# Designing a minibinder against a DUF5615 domain-containing protein

The binder covers a short strand and the neighbouring helices of its target, a DUF5615 domain-containing protein from unclassified Halobacteriales. This surface offers valines and tryptophans bordered by charged side chains.

Target sequence: MTWSVIANEHVKRVFVTELRAHGFDVEWVNTGYESGTSDSDHLQQSVETGAILLTNDSDFVRRHDGYEHAGIVLYDDRNVSVMEFVRAFKRVERFVPTNELVGNVVWLDSWVE

Starting binder, 81 residues: MSEEEKLAKELAKNYTEENRKKLMKVYKKLKKQFMETDDPKERKKLEKGIKITNRAAFGQKPKSEKETEEIAETILKIINQ

Modelled complex:
Amino acid sequence: MTWSVIANEHVKRVFVTELRAHGFDVEWVNTGYESGTSDSDHLQQSVETGAILLTNDSDFVRRHDGYEHAGIVLYDDRNVSVMEFVRAFKRVERFVPTNELVGNVVWLDSWVE
Amino acid sequence: MSEEEKLAKELAKNYTEENRKKLMKVYKKLKKQFMETDDPKERKKLEKGIKITNRAAFGQKPKSEKETEEIAETILKIINQ
Repeated sequence: MTWSVIANEHVKRVFVTELRAHGFDVEWVNTGYESGTSDSDHLQQSVETGAILLTNDSDFVRRHDGYEHAGIVLYDDRNVSVMEFVRAFKRVERFVPTNELVGNVVWLDSWVE
Repeated sequence: MSEEEKLAKELAKNYTEENRKKLMKVYKKLKKQFMETDDPKERKKLEKGIKITNRAAFGQKPKSEKETEEIAETILKIINQ
């Protein structure tokens, strides 16, 4: 079973496109560079739908410490090619139980082989 | 000796589900410290430790004895802070 994913505005299109090509249900949210209220909407949607939040921004993770969510996957696109990213993302989905993701953060860089 | 010191030594020998759960607790401590610190230098050190422990905390057996030793070293650094 594949995850539903909410990719925040900083995630590059190529990562979204490749995840979709590999069967993930990705909602990419471009907020127009505006307010933190759109981040709150994404967190609430994560709670309501069980969707995994995807970001390349560690400050997003820090700003939302203590917020409820179904899980955050954080990556650094300077260190990870698109194909490395997709493989690592699949490994996390395959091996990490969903209950371990709730309220938690996976640093995807360490999952790259 | 502390639970963290026992975990560091045991991970060097065996990666078990019991030890994974203990490592997840360490990972959550690192994450909490990362969230709470205002010192950019300390934050960078904590993020490095998080990256070293992340996979194993989430159930992926360390790839090598070297990775296991890095995880153990990270655990010991946390208890000395």

The target strand comprises Val105, Val106 and Trp107, with Arg62, Asp65, Glu100, Asp109, Ser110 and Trp111 around it. The binder meets this patch mainly through helices 2 and 3. All structures and binding outcomes here are computed rather than measured. Each trial modifies the incumbent, the best design so far, and is compared with it.

## 1. Tyr27→Ala + Phe34→Met

The predicted effect of Tyr27→Ala + Phe34→Met is negative. Both original helix 2 rings rest against target Trp107, and Tyr27 also hydrogen-bonds to the backbone of target Val105. The variant cannot be placed reliably, and neither substitution can be blamed alone.

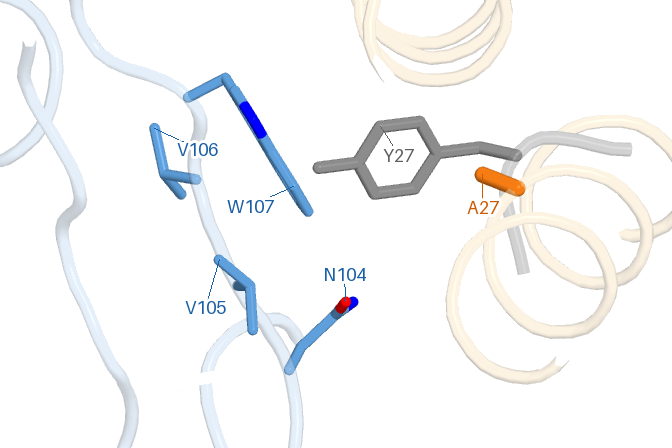
Tyr27→Ala, overlaid on the earlier pose near target Val105 and Trp107, with the old side chain gray, the new one orange and target residues blue. These views use one predicted model apiece and draw its polar contacts as dashes; the description keeps to bonds found in a majority of the models.

## 2. Arg20→Lys

Arg20→Lys is predicted to improve binding and gives a new incumbent. On helix 2, arginine forms a salt bridge with target Glu100, whereas lysine finds no consistent partner in this model. Other contacts disappear too, so the interface does not explain the gain.

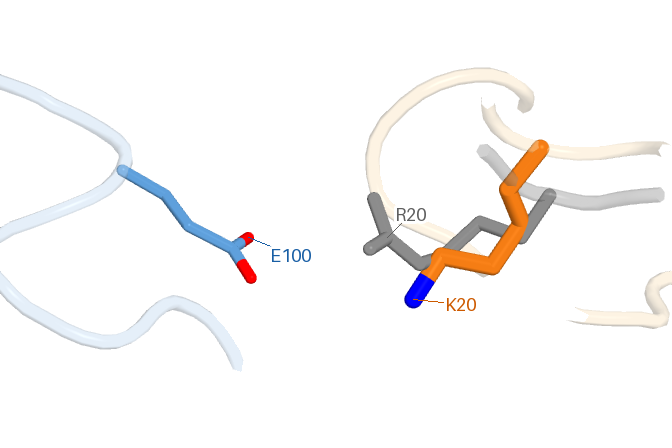
Arg20→Lys beside target Glu100.

## 3. Phe58→Met

Phe58→Met is expected to reduce affinity. The helix 3 phenylalanine lies against target Val96, Asn104, Val106 and Trp111, and methionine keeps all but Asn104. A broad, rigid ring probably fills this largely hydrophobic site better than a flexible chain.

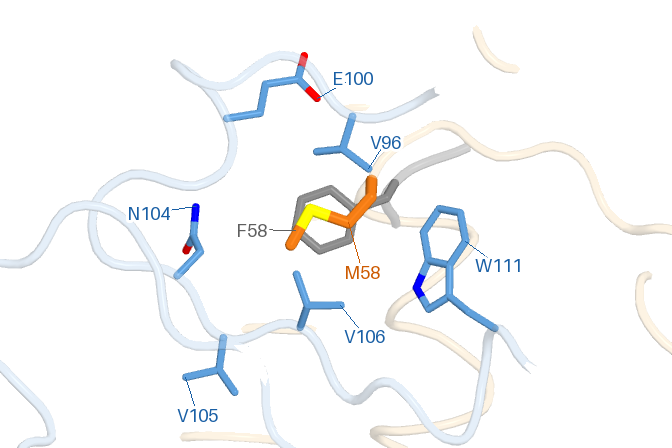
Phe58→Met among target Val96, Asn104, Val106 and Trp111.

## 4. Lys32→Arg + Met35→Ser

Lys32→Arg + Met35→Ser is superior by the score, and both helix 2 substitutions carry forward. Arg32 makes a salt bridge with target Asp65 that lysine lacks. The smaller Ser35 gives up target Val61 but still touches Arg62 and Asp65. Either change could account for the gain.

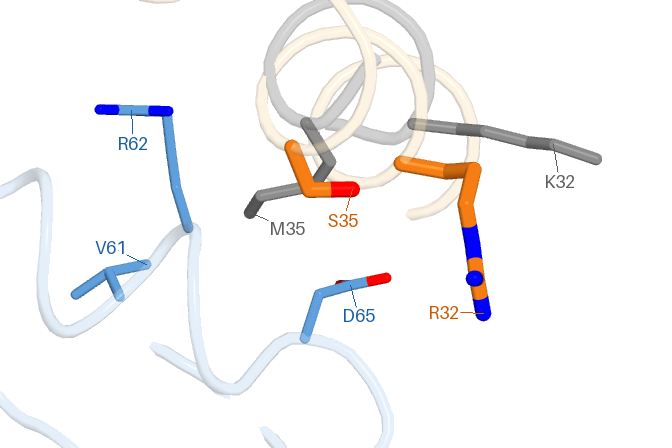
Lys32→Arg + Met35→Ser facing target Val61, Arg62 and Asp65.

## 5. Arg55→Ser

Arg55→Ser is predicted to impair binding. Either residue contacts target Ser110 and Trp111 from helix 3, and serine adds hydrogen bonds to Ser110. However, binder Asn54 loses its own bond to Ser110, and binder Arg32 its salt bridge. New hydrogen bonds need not bring a net gain.

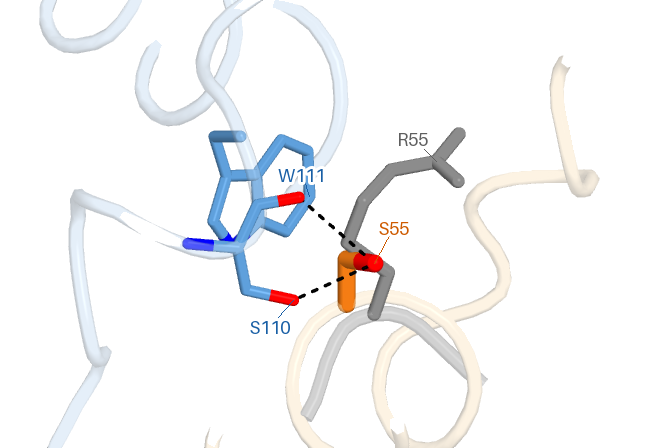
Arg55→Ser near target Ser110 and Trp111.

## 6. Asn54→Arg

Asn54→Arg has a strongly negative predicted effect. From helix 3, asparagine hydrogen-bonds to target Ser110, Trp111 and the Trp107 backbone. With arginine, no dependable complex emerges. A plausible reading is that a long, charged chain cannot replace a compact amide that both donates and accepts hydrogen bonds.

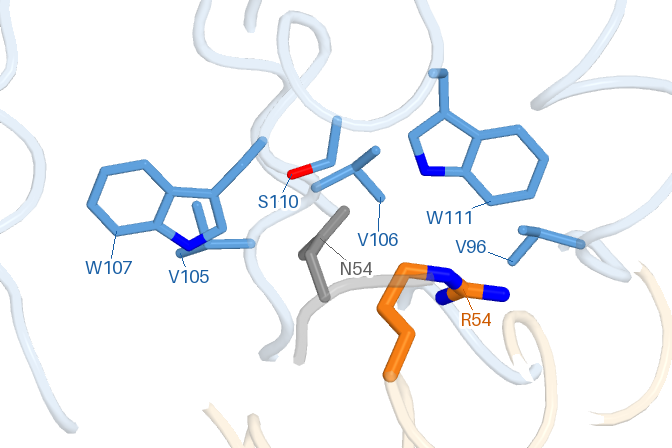
Asn54→Arg among target Val106, Trp107, Ser110 and Trp111.

## 7. Arg55→Leu

Arg55→Leu is far inferior by the score. Arginine lies along target Ser110 and Trp111, while the leucine variant's placement is uncertain. Since serine also falls short, this position may need arginine's combination of reach and a polar tip.

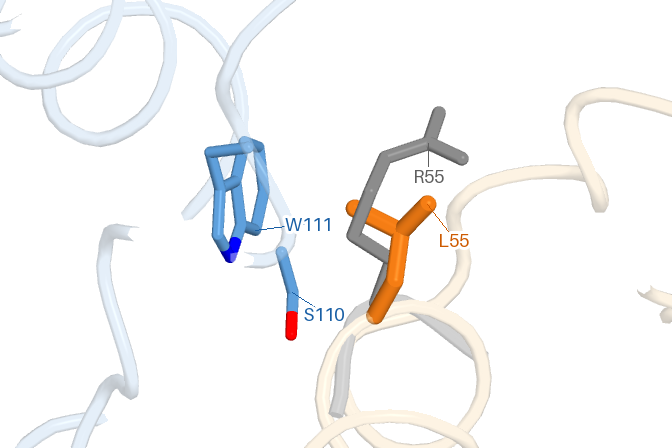
Arg55→Leu near target Ser110 and Trp111.

## 8. Phe34→Leu + Arg43→Tyr

Together, Phe34→Leu + Arg43→Tyr are expected to reduce affinity. Tyr43, on helix 3, removes a positive charge close to target Arg62 and hydrogen-bonds to target Ser58. Leu34 makes a backbone hydrogen bond to Arg62 but loses the ring's packing against target Ser58, Arg62 and Trp107. That loss may outweigh any electrostatic relief.

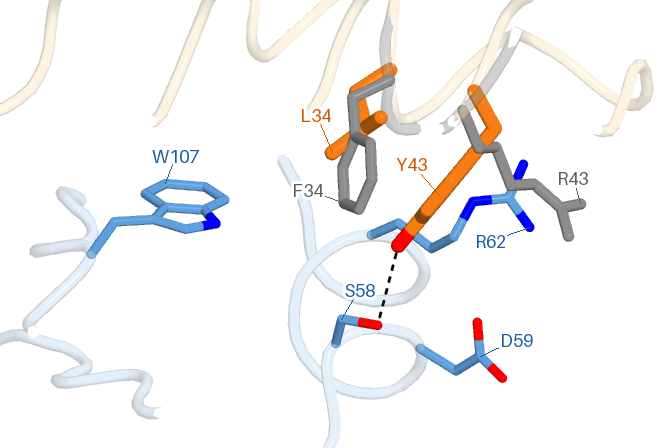
Phe34→Leu + Arg43→Tyr beside target Ser58, Arg62 and Trp107.

## 9. Lys31→Ile

Lys31→Ile is expected to enhance affinity and joins the incumbent. The helix 2 lysine pairs with target Asp65 and touches Val105 and Trp107; isoleucine retains only Trp107. Binder Lys51 also gains a backbone hydrogen bond to target Ser110. A compact hydrophobic group may suit the tryptophan well enough to offset the lost salt bridge.

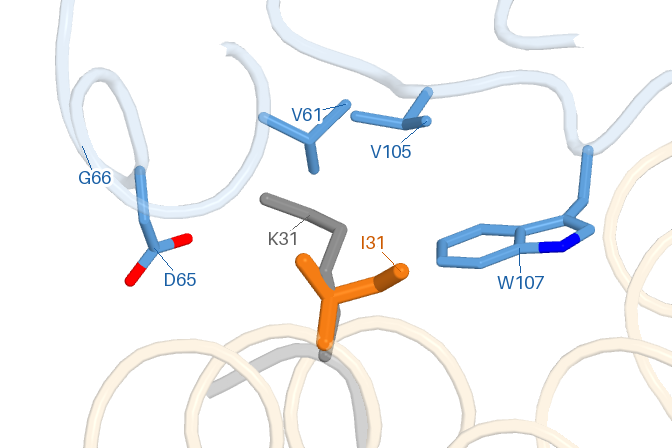
Lys31→Ile among target Asp65, Val105 and Trp107.

## 10. Ile31→Leu

For Ile31→Leu, the predicted effect is negative. Leucine touches target Val61 and Val105 instead of Trp107. Binder Phe34 loses target Arg62, and binder Lys20 loses a salt bridge it has by now formed with target Glu100. Because leucine and isoleucine are isomers, shape seems to matter beyond hydrophobicity.

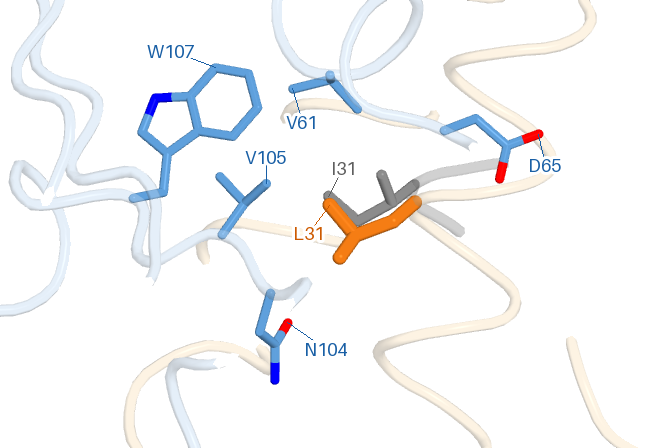
Ile31→Leu among target Val61, Val105 and Trp107.

## 11. Arg32→Leu + Phe34→Ser

Arg32→Leu + Phe34→Ser is predicted to impair binding severely. Leu32 touches target Asp65 but cannot pair with its charge. Ser34 keeps none of the ring's contacts with target Ser58, Arg62 and Trp107, and binder Ile31 also leaves Trp107. Uncovering the tryptophan probably contributes.

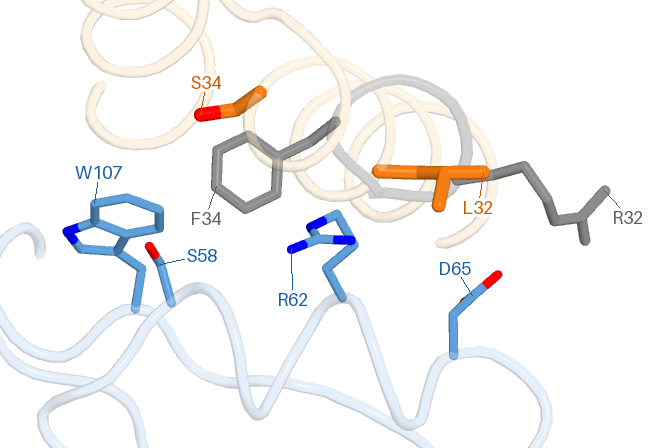
Arg32→Leu + Phe34→Ser facing target Ser58, Arg62, Asp65 and Trp107.

## 12. Tyr27→His + Lys63→Val

The predicted effect of Tyr27→His + Lys63→Val is positive, and both are kept. His27 drops tyrosine's hydrogen bond to the target Val105 backbone, while binder loop position 63 has no stable target contact before or after. Binder Asn54 now bonds to that backbone and to target Trp111, and rests against Val106. The benefit may therefore be indirect.

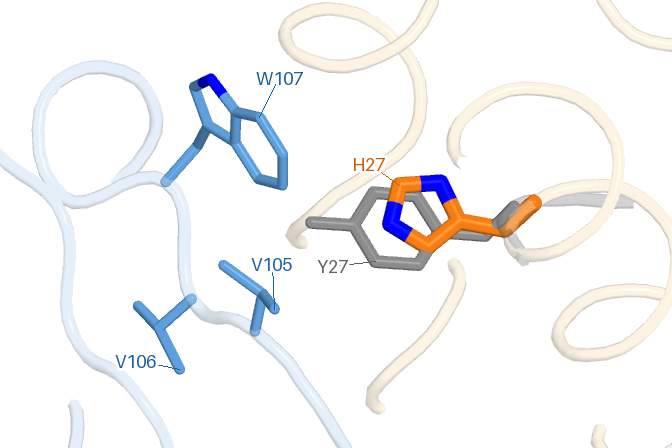
Tyr27→His beside target Val105, Val106 and Trp107.

## 13. Phe34→Glu + Lys51→Tyr

Phe34→Glu + Lys51→Tyr is expected to reduce affinity sharply. Both original residues contact target Trp107, and Lys51, on helix 3, forms a salt bridge with target Asp109. The variant has no trustworthy binding geometry, and losing either the ring at 34 or the charge at 51 could be responsible.

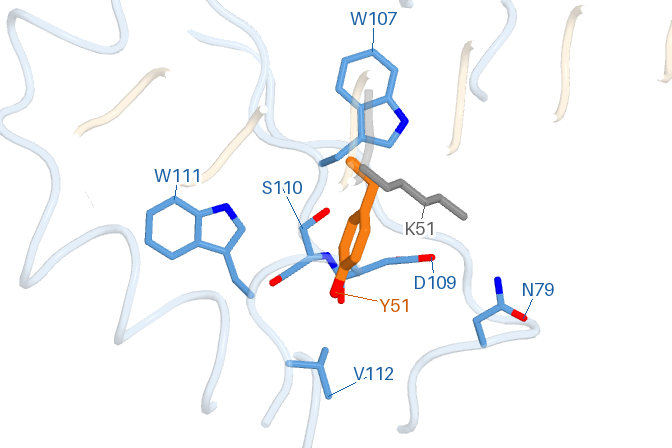
Lys51→Tyr, overlaid on the earlier pose near target Trp107, Asp109 and Ser110.

## 14. Phe34→Val + Asn54→Val

By the score, Phe34→Val + Asn54→Val is far inferior. Valine lacks both phenylalanine's reach toward target Arg62 and Trp107 and the amide with which asparagine can bond to the target strand. Both losses may count, although the variant's placement is too uncertain to read its contacts.

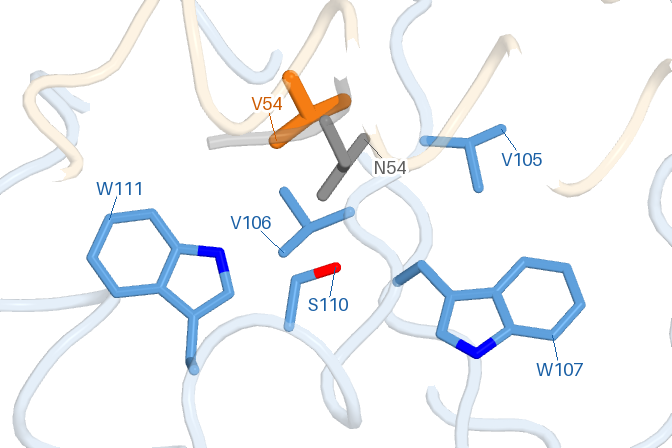
Asn54→Val among target Val105, Val106, Trp107 and Trp111.

## 15. Lys51→Glu

Lys51→Glu is predicted to impair binding greatly. Lysine lies against target Trp107 and pairs with Asp109, whereas the glutamate variant yields no reliable complex. Reversing the charge presumably turns attraction to Asp109 into repulsion.

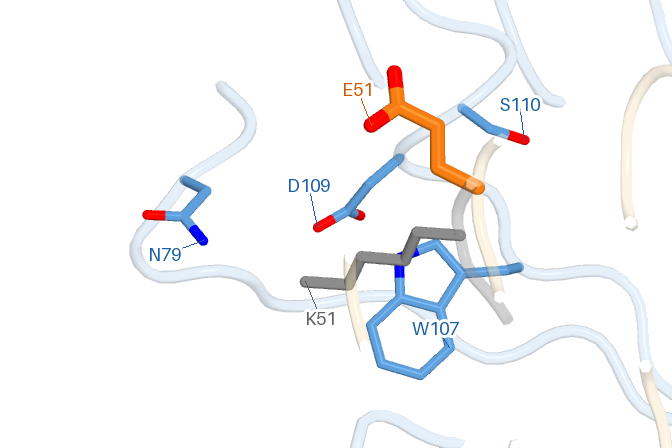
Lys51→Glu near target Trp107, Asp109 and Ser110.

## 16. Met24→Phe + Arg32→His

The predicted effect of Met24→Phe + Arg32→His is strongly negative. Position 24, on helix 2, touches target Asn104 with either side chain. His32 replaces the salt bridge to target Asp65 with a hydrogen bond, and binder Ser35 gains a bond to Asp65. These modest shifts leave so large a decline unexplained.

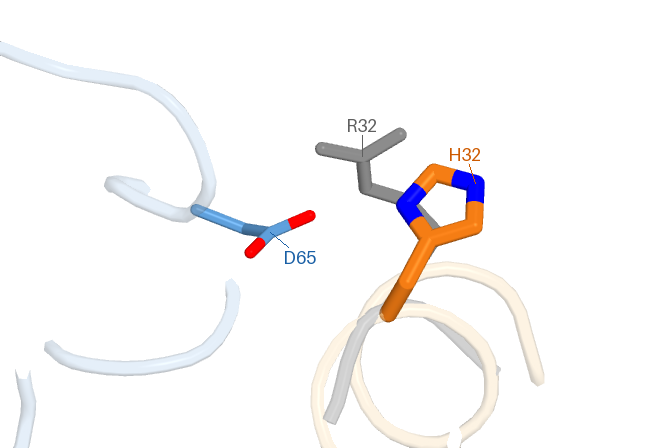
Arg32→His beside target Asp65.

## 17. Ser35→Arg + Lys51→Gln

Ser35→Arg + Lys51→Gln is inferior by the score. Arg35 gains a salt bridge with target Asp65, but binder Arg32 loses its own. Gln51 keeps target Trp107 and Ser110 while forfeiting the salt bridge with Asp109. One charge pair moves and another vanishes, which may explain the decline.

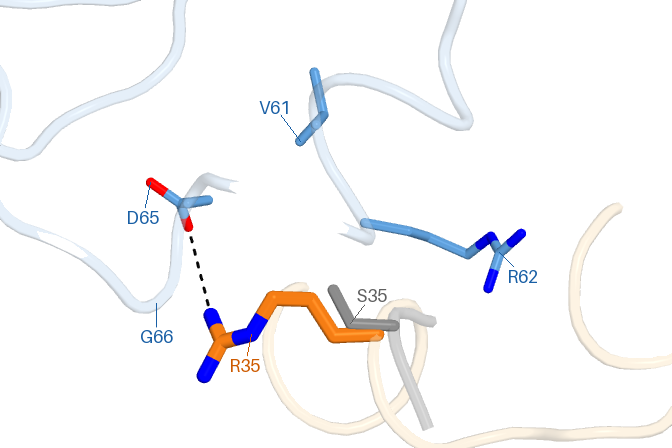
Ser35→Arg facing target Val61, Arg62 and Asp65.

## 18. Arg32→Ala

Arg32→Ala leaves predicted binding essentially unchanged, and the incumbent stays. Alanine only grazes target Asp65, so arginine's salt bridge appears dispensable. This shifts suspicion toward Phe34→Ser in trial 11 and Met24→Phe in trial 16, although leucine or histidine at 32 could carry costs that alanine avoids.

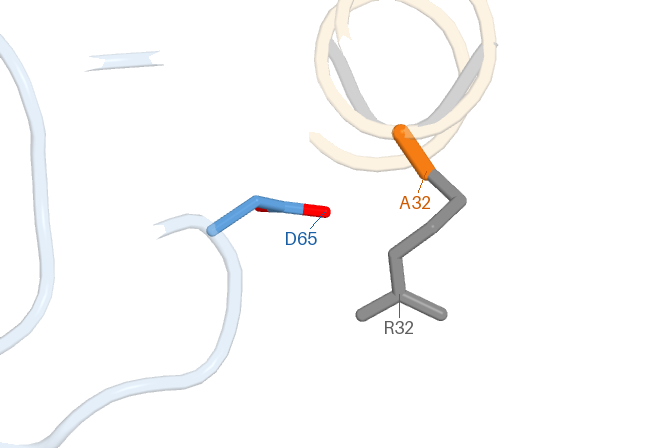
Arg32→Ala beside target Asp65.

## The final design

The overall best is the design from trial 12, carrying Arg20→Lys + Tyr27→His + Lys31→Ile + Lys32→Arg + Met35→Ser + Lys63→Val. It is far superior to the start by the score, and its interface is predicted with confidence.

Final sequence: MSEEEKLAKELAKNYTEENKKKLMKVHKKLIRQFSETDDPKERKKLEKGIKITNRAAFGQKPVSEKETEEIAETILKIINQ

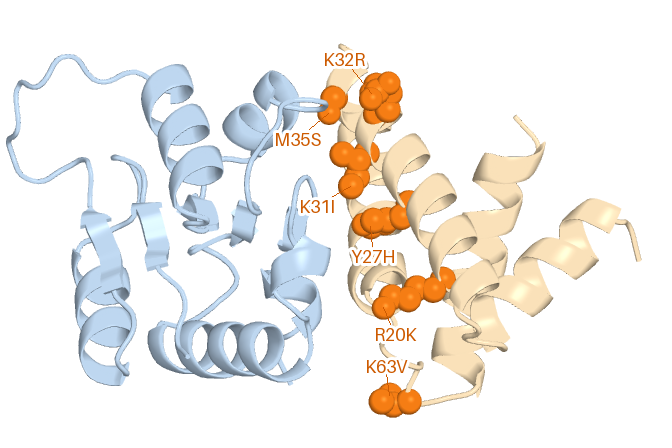
The whole final complex, with the target pale blue, the binder pale orange and side chains that differ from the start as orange spheres.

## What this target wants

The predictions favor a binder that surrounds target Trp107, here with Ile31, Phe34, Glu47, Ile50, Lys51 and Asn54. At binder position 31, isoleucine is preferred to both lysine and leucine. Phenylalanine looks worth keeping at 34, since every variant replacing it fares worse, though always alongside another substitution.

On helix 3, the predictions favor a positive charge at 51 facing target Asp109, a small amide at 54 bonding to the target strand's backbone, arginine at 55 along target Ser110 and Trp111, and an aromatic ring at 58 over target Val96, Val106 and Trp111. They argue against an acid at 51, arginine at 54, serine or leucine at 55, and methionine at 58.

Some polar contacts from helix 2 appear less essential: the best design does without Tyr27's hydrogen bond, and position 32 tolerates alanine. The predictions favor preserving the close fit around the target's tryptophans over adding polar contacts at the rim.